Designing a nanobody against TusC

TusC is a subunit of a sulfurtransferase complex from Gammaproteobacteria.

Target sequence: MSTTETKNLLFVFDKAPHSSPAAKEGLDALLTASAFGQNVTLLLIGDGIYQIMTNQDPSLLPSKNTAAIFQALDMYGIEKIVTLQSTLDERNLTTADLTIECGIISNDEIADLYSAQQQILSF

Starting nanobody: EVQLVESGGGLVQPGGSLRLSCTTSTSLSSFSLMGWYRQAPGKQRELVASIKRGGSTYYADSMKGRFTISRDNARNTVFLEMNNLTTEDTAVYYCNARARESLYYTEIYWGQGTQVTVSS

This is the structural model for those sequences.
């Protein structure tokens, strides 16, 4: 598996844990892309931020297996995990409410992030 | 140019042990994360174990208790000790290193792989 061009891939999670099976499918694709050496960024916006929240009603949280995968993303080589300040503010959250380290980017930075990607995938 | 060279693969009987080595051409401190992946014929590449610059380790569930990842900074080498091997562990094992450079870029390096074959 050498010589394949590295692509910048952005995985956008914007759906709540219980609203669809999209998060599990997105994680499977994310881990696969990282395992094949693609440059992967995970963006959690909208209700997608609940995938990595602490101290919540268990019925609002992702499944045990899904939550465990999110908590180990850095060890799978996914170190670029970001959200918007507005996503947190609209939900009265801070980074202390999150189960993993998550960078906060501005609206200008998200535009730059999107423009740098070869593919953008929503889940 | 960063190079990763794996060694230590080979043929081993079920229940046996192997130690894989991955030697890098630069200091291990250059990488935020190093790890071992494997790919069996007809299957997707999967994470086996990883280790952070700070020493924290992670193991895929099926490898826990049997495999140990470690690093020797002085020799620029990451090791994978594999014990109690079964035929299901037969695969090409790849060393991987990642150096985070910015919010938008990570340098990702792979070795060429070393074959591990578990057969009686």
């Amino acid at each position: 598996m050498s010589t394949t061009e590295t692509k910048n891939l952005l995985f956008v999670f914007d759906k709540a844990p219980h609203s669809s099976p999209a998060a599990k499918e997105g994680l499977d694709a994310l881990l696969t892309a990282s395992a094949f050496g693609q440059n992967v960024t995970l963006l959690l916006i909208g209700d997608g931020i609940y995938q990595i929240m602490t101290n919540q009603d268990p019925s609002l949280l992702p499944s045990k297996n899904t939550a465990a995968i999110f908590q180990a993303l850095d060890m799978y080589g996914i170190e670029k995990i970001v959200t918007l300040q507005s996503t947190l503010d609209e939900r009265n959250l801070t980074t202390a409410d999150l189960t993993i380290e998550c960078g906060i980017i501005s609206n200008d930075e998200i535009a730059d992030l999107y423009s740098a990607q070869q593919q953008i995938l929503s889940f | 140019e960063v190079q990763l060279v794996e060694s230590g693969g080979g043929l081993v009987q079920p229940g046996g042990s192997l130690r894989l080595s991955c030697t890098t051409s630069t200091s291990l401190s250059s990488f935020s994360l190093m790890g071992w992946y494997r790919q069996a014929p007809g299957k997707q590449r999967e994470l086996v174990a990883s280790i952070k610059r700070g020493g924290s380790t992670y193991y895929a569930d099926s490898m826990k208790g049997r495999f140990t990842i470690s690093r020797d900074n002085a020799r620029n080498t990451v090791f994978l000790e594999m014990n109690n091997l079964t035929t299901e562990d037969t695969a090409v094992y790849y060393c991987n290193a990642r150096a985070r450079e910015s919010l938008y870029y990570t340098e990702i390096y792979w070795g060429q792989g070393t074959q591990v074959t578990v057969s009686s």

Residues are numbered sequentially along each chain, without an antibody numbering scheme. All structures and outcomes here come from computational prediction, and real binding may differ.

The starting site centers on two stretches of the target, S34–G37 and D74–K80, where helices give way to loops. The nanobody's framework lies against the first, while its CDR1 and CDR2 loops meet the second. CDR3 touches both and reaches the target's L113. Each variant is built on the running best and compared with it, beginning with the starting design.

1. The changes L33→G in CDR1 and T106→V in CDR3 are together predicted to diminish binding sharply. Binder L33 rests against the target's M75, while T106 only grazes target N39 and K80. The variant cannot be placed reliably, so its contacts are unknown. Losing leucine's nonpolar bulk is a plausible cause, but the paired changes cannot be separated.

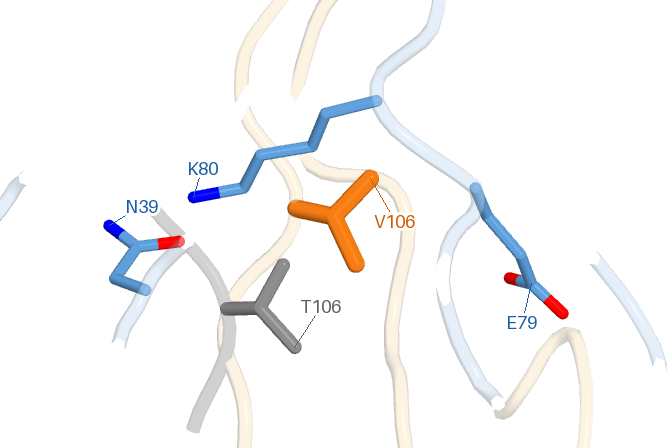
T106→V near target N39, E79 and K80, with the old side chain in gray, the new one in orange and target residues in blue. Dashes in these pictures mark polar contacts in a single prediction; the text goes by what most predictions agree on, which may be fewer bonds.

2. With L33→W in CDR1, predicted binding is essentially unchanged, and the starting design stays. Where leucine meets the target's M75, tryptophan spreads over M75, Y76 and G77 and hydrogen-bonds to the backbone of D74 and M75. Binder R100 also gains a hydrogen bond to the backbone of target E79. There seems to be room for a large ring, though the added contacts bring no clear benefit.

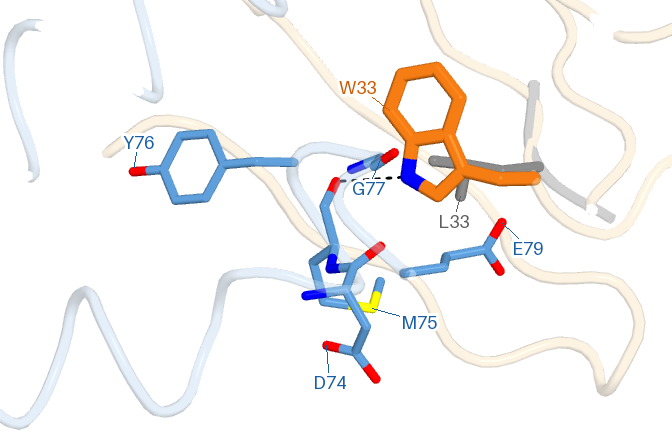
L33→W beside target D74, M75, Y76, G77 and E79.

3. T106→S in CDR3 is predicted to be tolerated, with no gain that would carry it forward. Serine brushes the target's N39 and K80 just as threonine does, and binder L103 picks up contact with target V82. Threonine's methyl group appears dispensable in this pose.

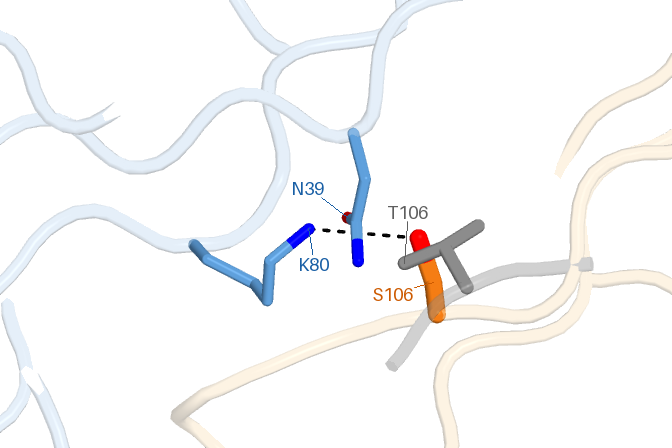
T106→S with target N39 and K80.

4. L33→N in CDR1 is computed to be strongly unfavorable. Leucine's contact with the target's M75 gives way to an uncertain placement of the whole nanobody. Asparagine is close to leucine in size but polar. Since tryptophan is accepted here, the position probably needs a substantial hydrophobic surface.

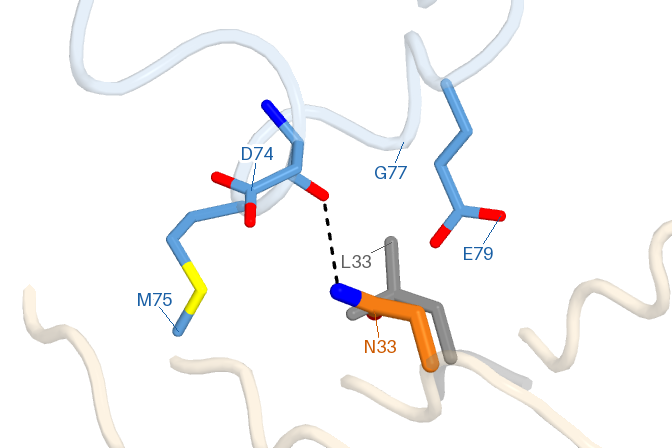
L33→N near target D74, M75, G77 and E79.

5. Combining S50→N in CDR2 with Y104→H in CDR3 is predicted to impair binding. In the running best, S50 hydrogen-bonds to the backbone of target M75, and Y104 touches target L113 while its own backbone bonds to target K80. No dependable pose emerges for the variant. Histidine may suit the leucine contact less well, but either change could be responsible.

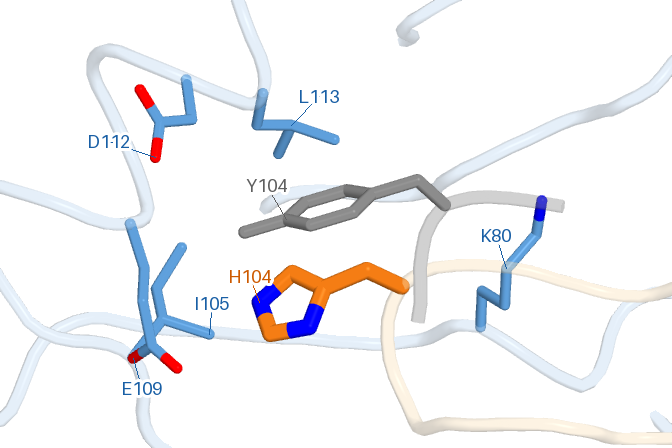
Y104→H among target K80, I105, E109, D112 and L113.

6. A99→S in CDR3 leaves predicted binding about the same and is not kept. Neither side chain makes a consistent contact with the target, which may be why an added hydroxyl matters so little.

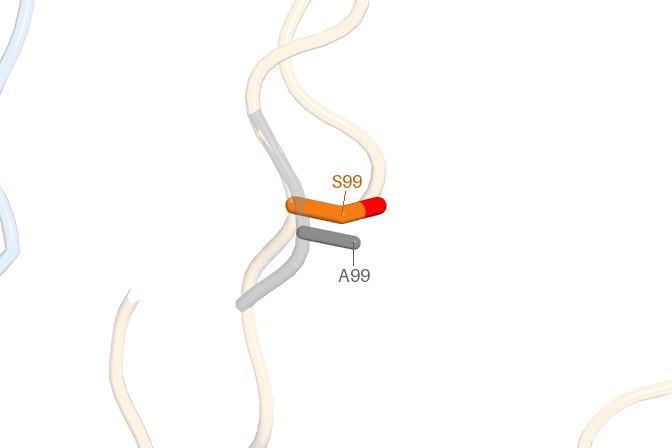
A99→S, with no target residue close enough to be drawn.

7. S50→W in CDR2 is predicted to boost binding, and this variant becomes the running best. Serine's hydrogen bond to the backbone of target M75 disappears, and tryptophan only skims target Y76 and G77, but the nanobody shifts. Binder Y37 gains a hydrogen bond to the backbone of target S34 and contact with G37, while binder R45 bonds to the backbone of target T3. Binder L33 and K52 leave target M75, and binder L47 leaves target Y76. The bulky ring probably helps indirectly, by favoring a pose that seats the framework better.

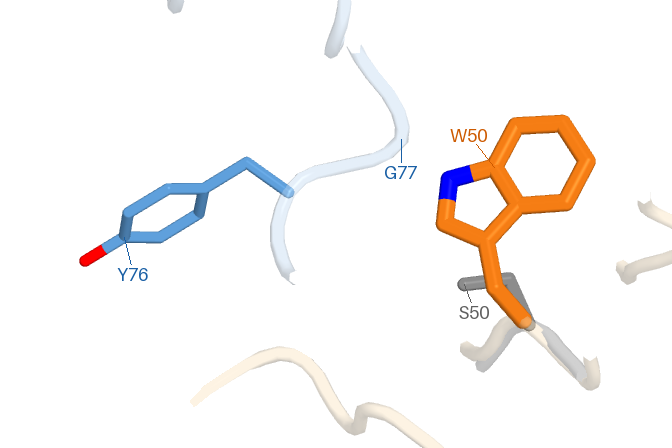
S50→W beside target Y76 and G77, with the old binder superimposed on the new pose.

8. Y104→A in CDR3 is predicted to be severely damaging. In the shifted pose, the tyrosine lies along a target helix, against E109, D112 and L113. With alanine, no trustworthy complex is obtained. A methyl group is probably too short to reach this surface and anchor the loop.

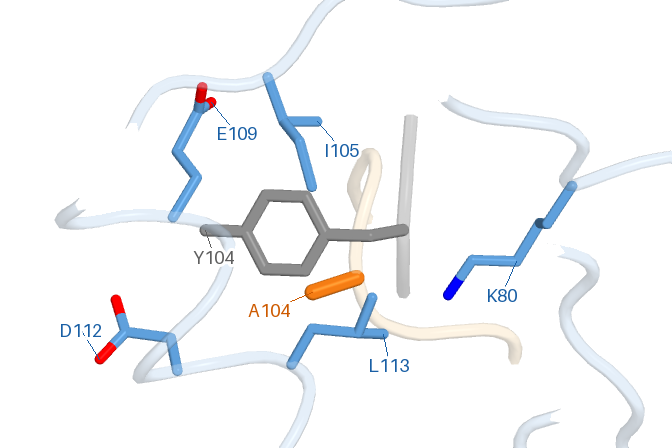
Y104→A with target K80, I105, E109, D112 and L113.

9. With Y105→N in CDR3, predicted binding is greatly reduced. The tyrosine has only a glancing contact with the target's K80, yet replacing it leaves the pose unresolved. So slight a contact does not explain the loss. The ring may instead support the shape of CDR3.

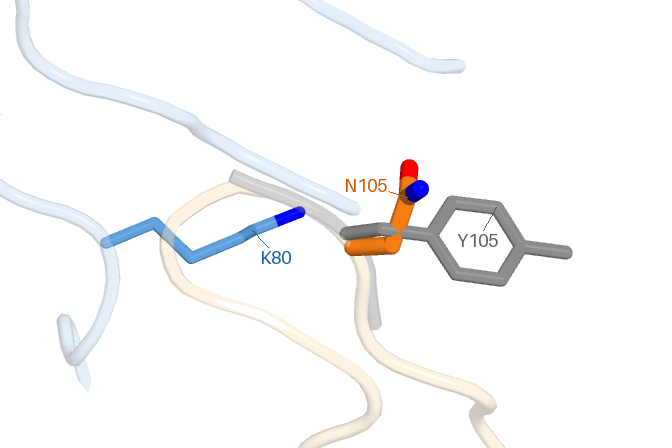
Y105→N near target K80.

10. Y104→L in CDR3 is computed to be roughly neutral, so tyrosine stays in the running best. Leucine retains contact with the target's E109 and L113, gives up D112 and reaches the hydrophobic V82 and I105. Elsewhere, hydrogen bonds from binder R45 to target T3 and from the binder T106 backbone to target N39 are lost. Set beside alanine, this suggests that the position needs nonpolar bulk but can do without an aromatic ring.

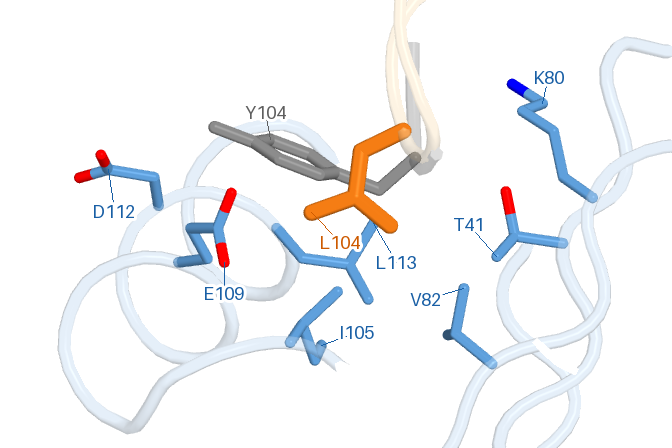
Y104→L among target T41, K80, V82, I105, E109, D112 and L113.

11. L103→W in CDR3 is computed to be favorable and joins W50 in the running best. Leucine touches the target's G103 and I105, whereas tryptophan lies along the loop formed by target E101, C102 and G103. A broad, flat ring plausibly suits this surface, where glycine leaves the backbone accessible. Binder R100 gains contact with target K80 and binder W110 with target T4, although the binder T106 backbone loses its hydrogen bond to target N39.

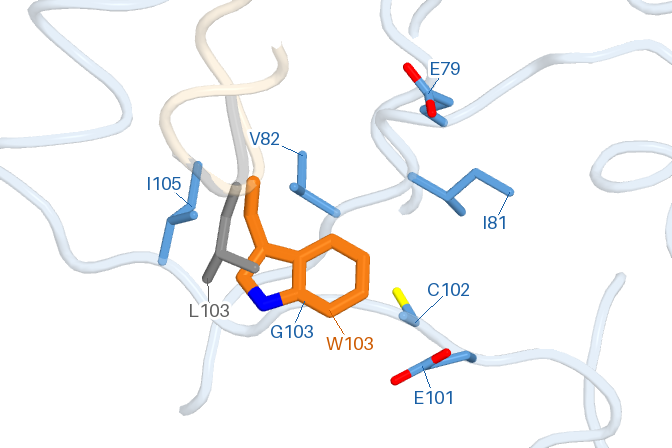
L103→W with target E79, I81, V82, E101, C102, G103 and I105.

12. The pair L33→G in CDR1 and I108→Y in CDR3 is predicted to impair binding heavily. Binder L33 now sits against target G77, and I108 against target N39. The variant has no well-defined pose. Glycine again removes hydrophobic bulk, and tyrosine may crowd its neighbors, but neither change is tested alone.

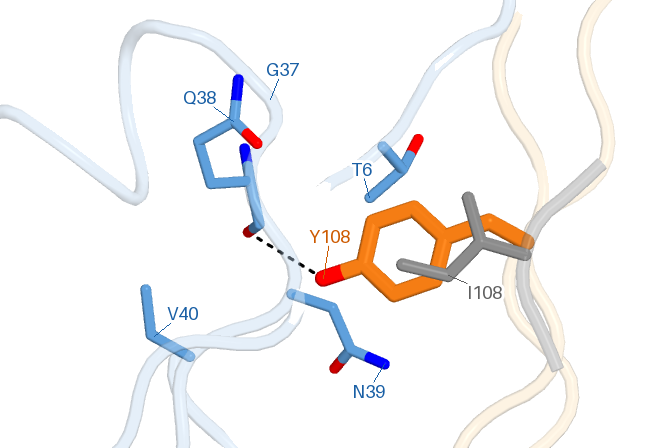
I108→Y near target T6, G37, Q38, N39 and V40.

13. For S102→L in CDR3, predicted binding is much reduced. Serine lightly touches the target's K80, while leucine finds no lasting partner. Binder K52 loses its hydrogen bond to the backbone of target D74, and binder W110 loses contact with target T4. These distant losses suggest that the larger, nonpolar side chain disturbs how the nanobody sits, though the local contacts do not show why.

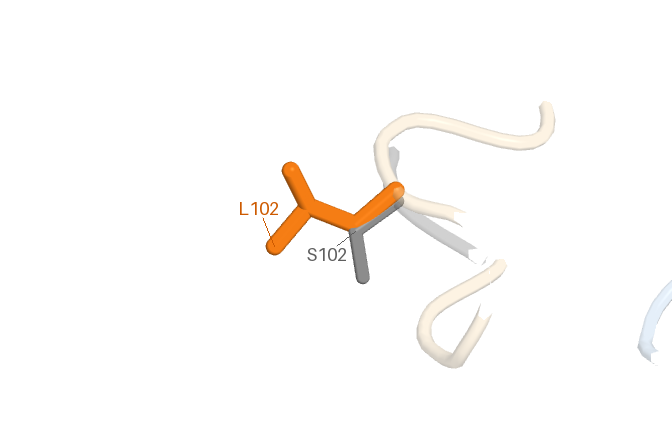
S102→L, with no target residue near enough to be shown.

14. Y104→P in CDR3 is predicted to diminish binding. Tyrosine contacts the target's E109 and L113, while proline sits farther along, at D112 and A116. Binder K52 gains a salt bridge to target E79, and the backbones of binder R100 and S102 hydrogen-bond to target K80. However, binder R98 loses its bond to the backbone of target Q38, R100 its packing against target K80, and W103 its contact with target E101. Short, rigid proline probably reshapes the loop, at a cost the new polar contacts do not cover.

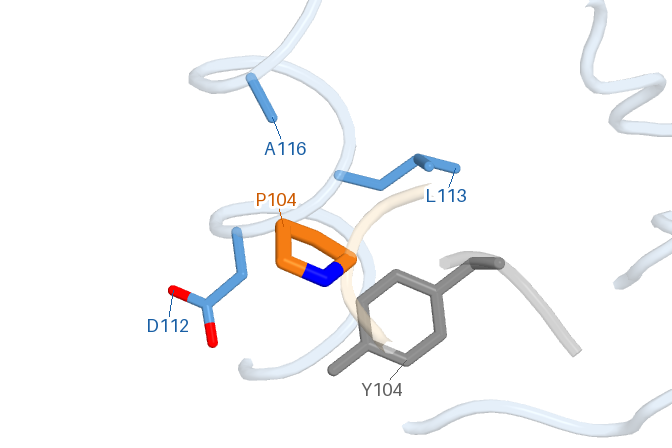
Y104→P beside target D112, L113 and A116, with the old binder superimposed on the new pose.

15. Together, E101→R and Y104→I in CDR3 are predicted to improve binding, and both enter the running best. Binder position 101 has no persistent target contact before or after. Isoleucine keeps tyrosine's contacts with target E109 and L113 and adds I105. Binder W103 extends to target I81 and V82, and binder T106 hydrogen-bonds to target K80. Branched isoleucine may help the loop settle onto this hydrophobic patch, while arginine may complement the target's overall negative charge. Neither change can be credited alone.

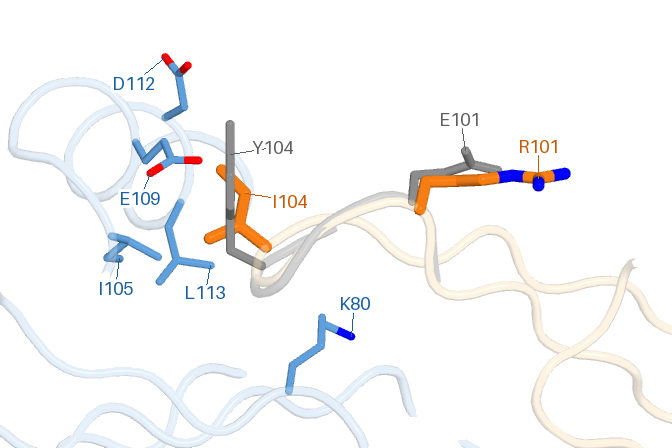
Y104→I and E101→R, with target K80, I105, E109, D112 and L113.

16. S32→L in CDR1 is computed to be highly unfavorable. Serine hydrogen-bonds to the target's E79, whereas leucine can only lean against it. Binder T106 gains a hydrogen bond to that glutamate, but binder K52 no longer packs against target D74. Placing a larger, nonpolar group beside the carboxylate is the likely problem.

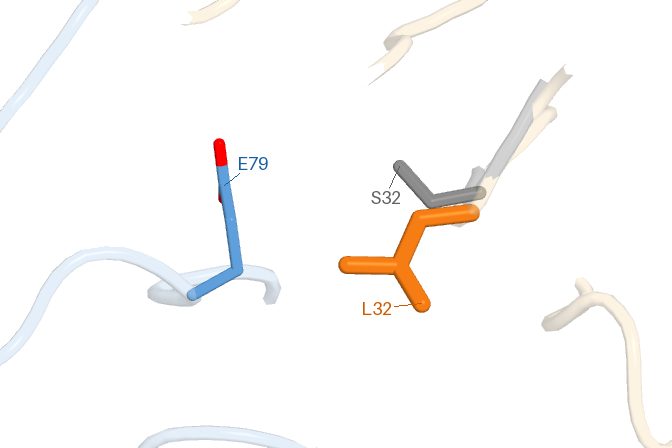
S32→L next to target E79.

The best design overall is variant 15, carrying S50→W, E101→R, L103→W and Y104→I. Its predicted binding is far better than that of the starting design, and its interface is modelled with confidence.

Final nanobody: EVQLVESGGGLVQPGGSLRLSCTTSTSLSSFSLMGWYRQAPGKQRELVAWIKRGGSTYYADSMKGRFTISRDNARNTVFLEMNNLTTEDTAVYYCNARARRSWIYTEIYWGQGTQVTVSS

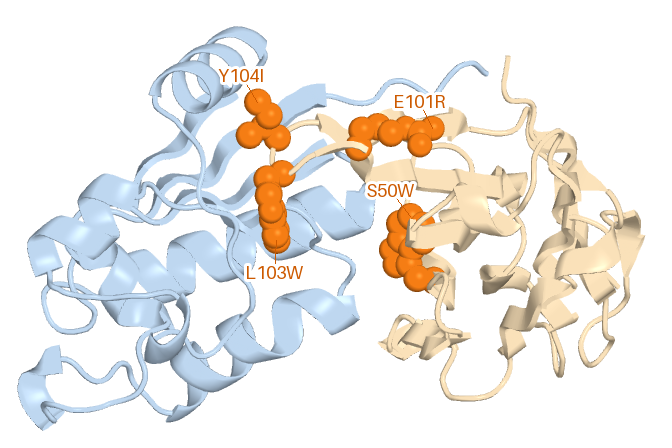
The final complex, with the target in pale blue, the binder in pale orange and side chains that differ from the start as orange spheres.

Against TusC, the predictions favor a CDR3 with hydrophobic anchors. Tryptophan at binder position 103 covers target I81, V82 and E101–G103. Position 104 needs a sizeable side chain against target E109 and L113: tyrosine and leucine perform alike, and isoleucine serves in the best design, alongside R101. Tryptophan at binder position 50 favors a pose in which framework residues Y37, Q44, R45, L47 and W110 engage target S34–G37 and the N-terminal segment.

Polar contacts complete the modelled interface. Binder S32 pairs with target E79, K52 with D74 and T106 with K80, while binder R98 and R100 bond to the target's backbone. The predictions favor keeping a large hydrophobic residue at binder position 33, serine at 32 and 102, and tyrosine at 105, even though those last two hardly contact the target. They argue against asparagine at 33 or 105, leucine at 32 or 102, and alanine or proline at 104.